# Changing a minibinder against ribonuclease HI

The binder covers a surface of ribonuclease HI from Bacilli where tryptophans and polar side chains lie beside a loop carrying an arginine. Everything said here about structure and binding comes from computation, not measurement.

Target sequence: MHKGGHVNKTDKAAWAYLIEWQGGRTYGSGGEFGATNNKMELLGLINALEKLLELKFNDKHLLFVLDSQYVLNGINKHWIEGWKKRGWKRANGPLINASEWKKLDSLLGHFSDSTFSWTKGHADNEGNVFVDHELNRYMDKMK

Starting minibinder, 65 residues: QLAPDNPFYDANGKALYKPSRTEILEYLLERGISNEEYERLERLSDAELVRALREFLRREAAAAQ

Predicted structure:
Amino acid sequence: MHKGGHVNKTDKAAWAYLIEWQGGRTYGSGGEFGATNNKMELLGLINALEKLLELKFNDKHLLFVLDSQYVLNGINKHWIEGWKKRGWKRANGPLINASEWKKLDSLLGHFSDSTFSWTKGHADNEGNVFVDHELNRYMDKMK
Amino acid sequence: QLAPDNPFYDANGKALYKPSRTEILEYLLERGISNEEYERLERLSDAELVRALREFLRREAAAAQ
């Protein structure tokens, strides 16, 4: 689809996460009308990190599997460091989702052993299938 | 015509400065290009990436009409 810089205000947007460990699993979801996919990808990770802190898992060896190059590059290519030094701005203008990026950076500071890995879209693993199902369930209830 | 508020070119299409690859890719990801398009763009030469940026800005300007 061609990106024209608009998202319709009636468009549904949602995020979801799945956390799995030897003793169990948990998930979360949320949504917002008119929000961009980039914002939802940030919120999904933010909420996952908040849940991991609640569970006291922040010092464990953690693998985060993302399907967003937007989020992944901020972390793995260290774009956050540059934005932070500039007061949460791009070198050439304002940073979209700056408040979410700031929150994400603050949360990441509590984690001692994390790896962020890229995965291509849905259909490659059970975690992505679960998250896709939860996204659809949540959006079906949005009204 | 290029999308008006872009940080790279003035109203006449003249480059305001020479952007790095990172600045271009940051901008385009922020504007919502797909994961697949990002991966294609990341493989381009510097010259090809600049051309892709200009084409993107032209398409955005046309879509805003």

The binder's first helix lies across target W79 and W83 and reaches the R90 loop, while its second meets target Q69, N73, K77 and W118. Each mutant is made from the current lead, initially this starting design, and compared with it.

## E23->M/Y38->W

Problem: Does E23->M/Y38->W retain less affinity than the current lead?

Solution: No, predicted affinity is about the same, and the lead stays. In helix 1, M23 only grazes target A91, which glutamate rested against. In helix 2, W38 keeps tyrosine's contact with target Q69 and N73, moving its hydrogen bond from N73 to Q69. Binder E39 loses its bond to target W118.

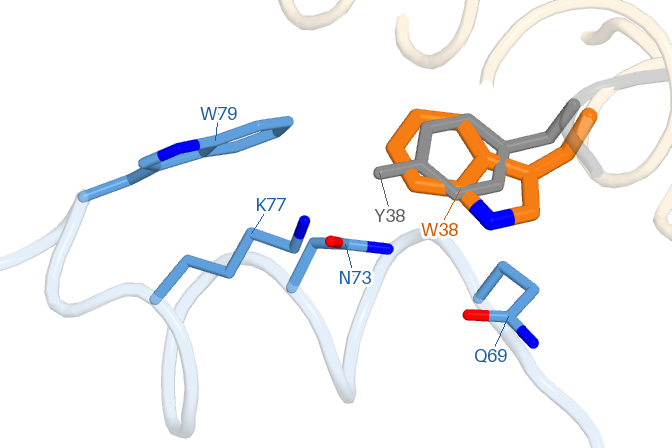
Y38->W, with the old side chain gray, the new one orange, and target Q69, N73, K77 and W79 blue. Each close-up shows one of several predicted models, with close polar atoms joined by dashes; the text counts only contacts that most of the models share.

## E30->N/R31->M

Problem: Should E30->N/R31->M go into affinity maturation?

Solution: No; it seems to undermine predicted binding severely. E30 in helix 1 forms a salt bridge with target R90 and a hydrogen bond to the target's I96 backbone. The shorter, neutral asparagine touches both but makes neither bond, a likely cause. Position 31 has only marginal contact either way.

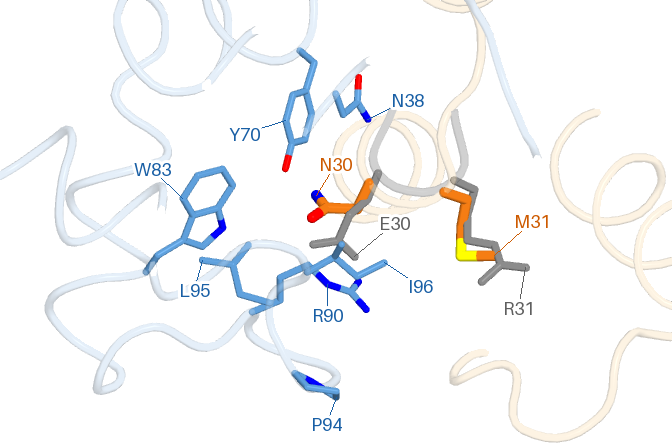
E30->N/R31->M near target R90 and I96.

## L29->W/E39->W/R59->Q

Problem: Is L29->W/E39->W/R59->Q harmful or helpful?

Solution: Very harmful, apparently, with no reliable complex predicted. L29 in helix 1 nestles among target Q69, Y70, N73 and W79, where tryptophan may be too large. E39 in helix 2, which bonds to target W118, is also replaced; R59 in helix 3 has no lasting contact.

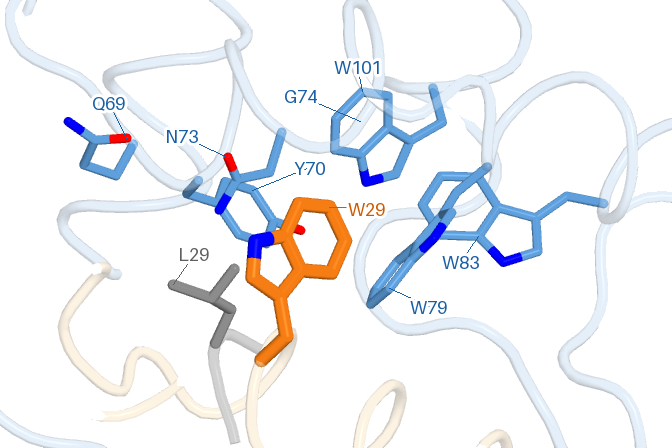
L29->W among target Q69, Y70, N73 and W79.

## L29->P/A63->I

Problem: Does L29->P/A63->I hold the target less tightly than the current lead?

Solution: Yes, predicted affinity is far lower, and the binder's placement is uncertain. Proline may distort helix 1 where the L29 backbone bonds to target N38. A63 in helix 3 has no steady partner, making it the weaker suspect.

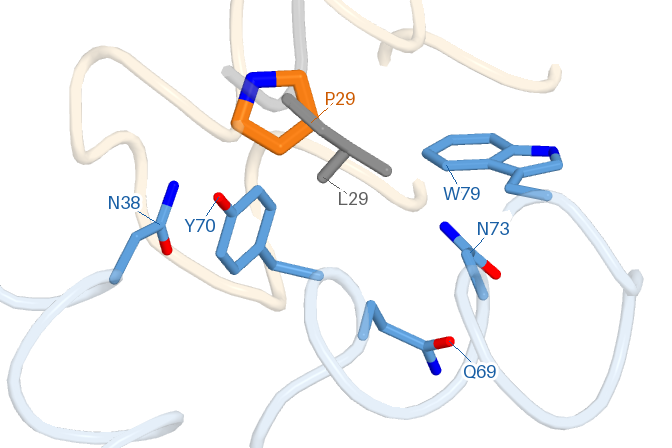
L29->P beside target N38, Y70 and W79.

## E26->A/Y27->F

Problem: Does E26->A/Y27->F belong in affinity maturation?

Solution: No; modelled binding falls sharply. In helix 1, A26 still touches target W79 but loses glutamate's packing and hydrogen bond with target W83, probably for lack of reach. Position 27 skims target R90 with either ring. Binder N35 and E39 also lose contacts with target W118.

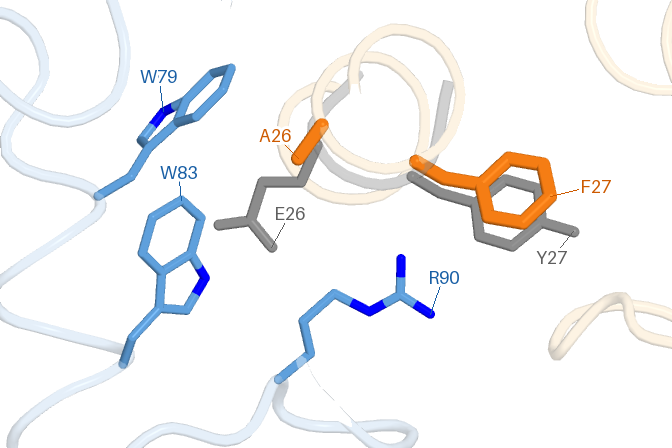
E26->A/Y27->F with target W79, W83 and R90.

## Y17->L/E26->Q/Y27->F

Problem: Does Y17->L/E26->Q/Y27->F hurt or help?

Solution: It is predicted to help, and becomes the current lead. Q26 keeps the contacts with target W79 and W83, hydrogen bond included, suggesting that this site needs no charge. Loop residue L17 leans on target N92, to which tyrosine hydrogen-bonded. F27 now rests against target R90, and binder E23 gains contact with target N92. No single change can be credited.

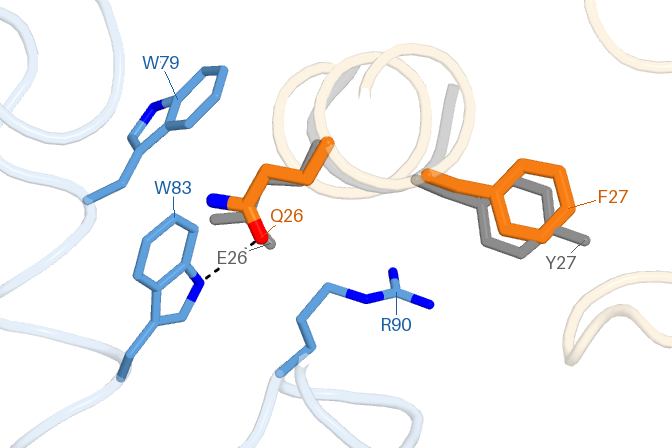
E26->Q/Y27->F with target W79, W83 and R90.

## R31->Y/E39->Y/E42->K

Problem: Does R31->Y/E39->Y/E42->K retain less affinity than the current lead?

Solution: Yes, far less is predicted, and no dependable complex emerges. E42 in helix 2 pairs with target K77, so lysine could turn attraction into repulsion. Tyrosine may also fit poorly where E39 meets target W118. R31 only brushes target G5 in the lead.

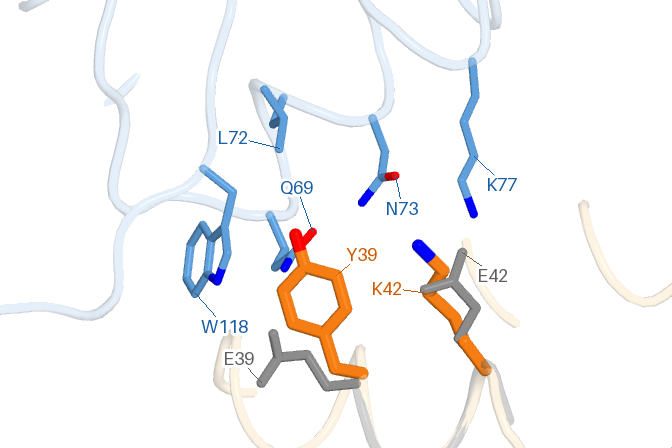
E39->Y/E42->K laid onto the earlier pose, near target K77 and W118.

## E23->R/E30->A/E42->D

Problem: Should E23->R/E30->A/E42->D be taken forward?

Solution: No; computed binding is much worse, with no settled placement. In this lead, E23 and E30 both form salt bridges with target R90, and E42 forms one with target K77. Reversing one charge, deleting another and shortening the third side chain plausibly disrupts these pairings.

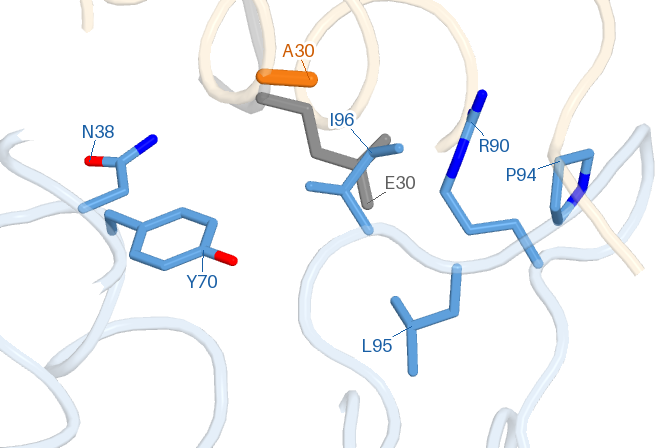
E30->A laid onto the earlier pose, near target R90 and I96.

## E39->L/E60->K

Problem: Is E39->L/E60->K harmful or helpful?

Solution: Helpful, by prediction, and it becomes the current lead. L39 lies against target Q69 as well as W118, and leucine may suit that aromatic surface better than glutamate. In helix 3, K60 loses a faint contact with target H6; its share is unknown. The gain comes although binder F27 stops packing against target R90 and binder R31 brings a like charge near it.

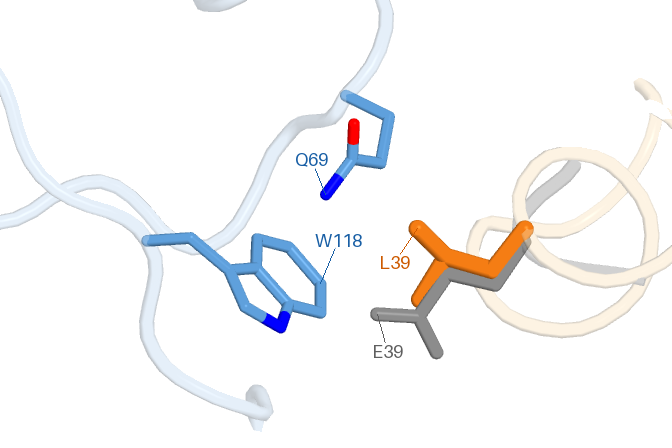
E39->L beside target Q69 and W118.

## L16->I/E30->A

Problem: Does L16->I/E30->A lose affinity relative to the current lead?

Solution: Yes, a large loss is predicted, with no trustworthy complex. Loop residue L16 has no steady target contact and changes conservatively, so the likelier cause is removal of E30's bonds to target R90 and I96.

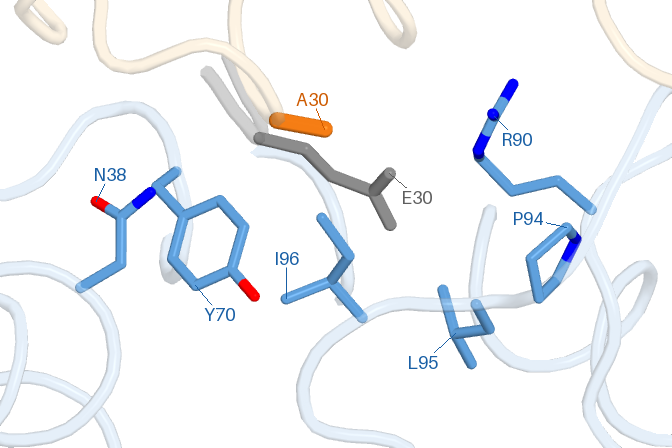
E30->A overlaid on the earlier pose, with target R90 and I96.

## L17->V/E30->K/L39->Y

Problem: Should L17->V/E30->K/L39->Y enter affinity maturation?

Solution: No; it is expected to weaken binding greatly, and its placement is unresolved. Lysine at 30 would face target R90 with a like charge. The leucines touching target N92, Q69 and W118 are replaced too, so the damage may be shared.

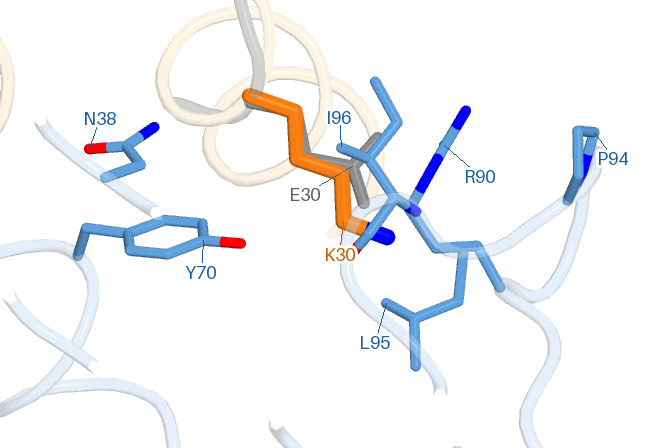
E30->K overlaid on the earlier pose, with target R90 and I96.

## Q26->F/L29->I

Problem: Is Q26->F/L29->I a hindrance or a help?

Solution: A major hindrance, the prediction suggests. F26 touches more of the target, adding Y70, R90 and L95, but gives up the hydrogen bond to W83. I29 keeps the backbone bond to target N38 yet loses target W79, and binder E30 no longer packs against target R90. Broader contact apparently cannot replace a specific fit.

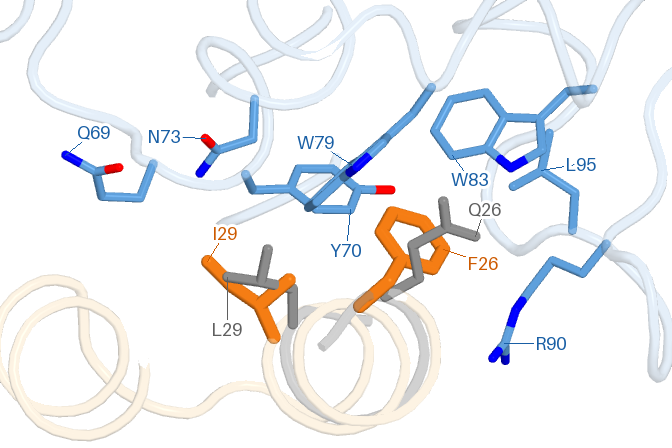
Q26->F/L29->I among target Y70, W79, W83 and R90.

## L17->F/E23->K

Problem: Does L17->F/E23->K keep less affinity than the current lead?

Solution: Yes, much less by computation, with no reliable placement. Both original residues rest on target N92. Lysine may be repelled by nearby target R90, or phenylalanine may crowd the loop; the contacts do not settle which.

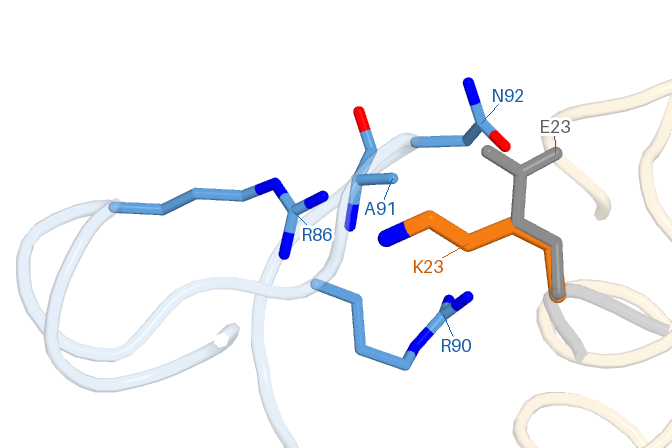
E23->K laid onto the earlier pose, near target R86, R90 and N92.

## L29->K/E30->A

Problem: Is L29->K/E30->A worth carrying into maturation?

Solution: No; predicted binding drops steeply, and no convincing complex forms. Lysine would put a charge where leucine sits against target Y70 and W79, while alanine cannot make the salt bridge to target R90.

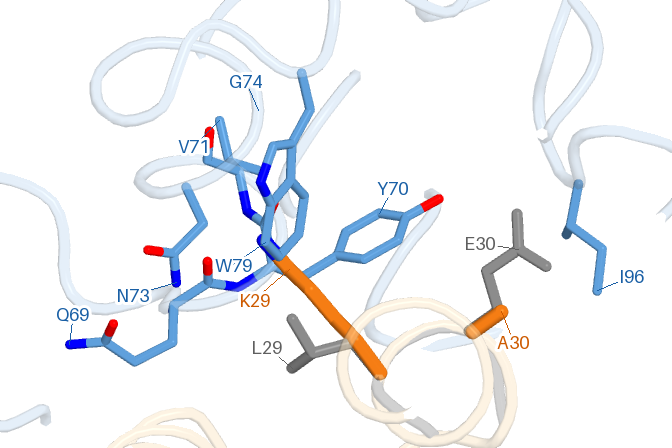
L29->K/E30->A laid onto the earlier pose, near target Y70, W79 and I96.

## L17->N/E23->K/E30->L

Problem: Is L17->N/E23->K/E30->L harmful or helpful?

Solution: Very harmful in the model, which cannot place the binder with confidence. Leucine offers bulk but neither of E30's bonds to target R90 and I96. The other changes replace two residues touching target N92 and add positive charge near that arginine.

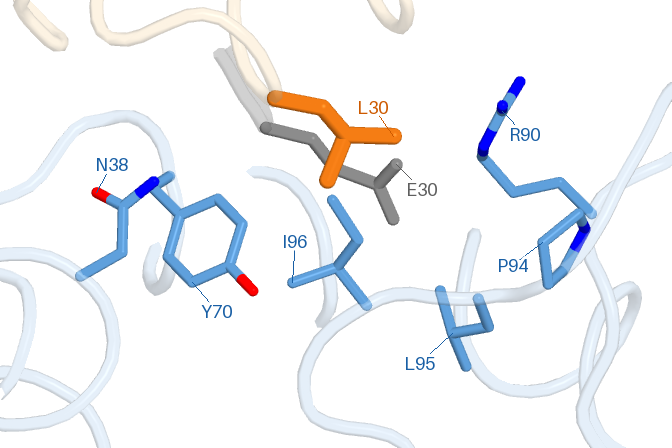
E30->L overlaid on the earlier pose, with target R90 and I96.

## L17->K/L29->Y/E30->L

Problem: Does L17->K/L29->Y/E30->L retain less affinity than the current lead?

Solution: Yes, far less is expected, and the bound arrangement is uncertain. Tyrosine may overfill L29's site beside target Y70, leucine at 30 cannot pair with target R90, and lysine replaces a nonpolar contact with target N92.

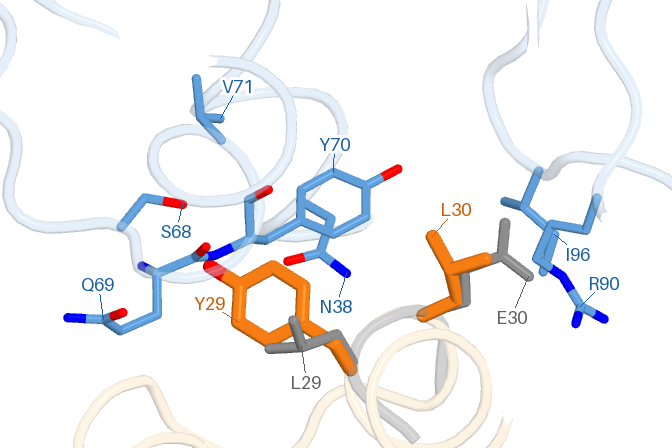
L29->Y/E30->L overlaid on the earlier pose, with target Q69, Y70 and R90.

## What this target wants from a binder

The best design overall carries Y17->L/E26->Q/Y27->F/E39->L/E60->K. It is predicted to bind better than the start, through a confidently modelled interface.

Final sequence: QLAPDNPFYDANGKALLKPSRTEILQFLLERGISNEEYLRLERLSDAELVRALREFLRRKAAAAQ

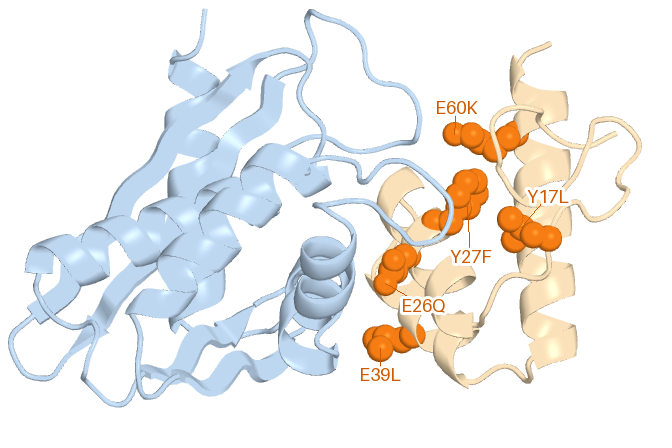
The final complex, with the target pale blue, the binder pale orange, and side chains that differ from the start as orange spheres.

The predictions favor an interface centred on helix 1: glutamate at 30 for target R90 and the I96 backbone, leucine at 29 for target Q69, Y70 and W79, and glutamine or glutamate at 26 to bond with target W83. Every mutant replacing L29 or E30 fares far worse, although each also carries other changes.

In helix 2, they favor leucine at 39 against target W118 and retain E42 opposite target K77, while position 38 accepts tyrosine or tryptophan. Binder N35 bonds to the target backbone at D67 and Q69 but is never varied. In the binder's loop, leucine at 17 appears to suit target N92.

The predictions argue against positive charge at 23, 30 or 42, large aromatic rings at 29 or 39, and side chains at 26 that cannot hydrogen-bond, all inferred from changes made in combination.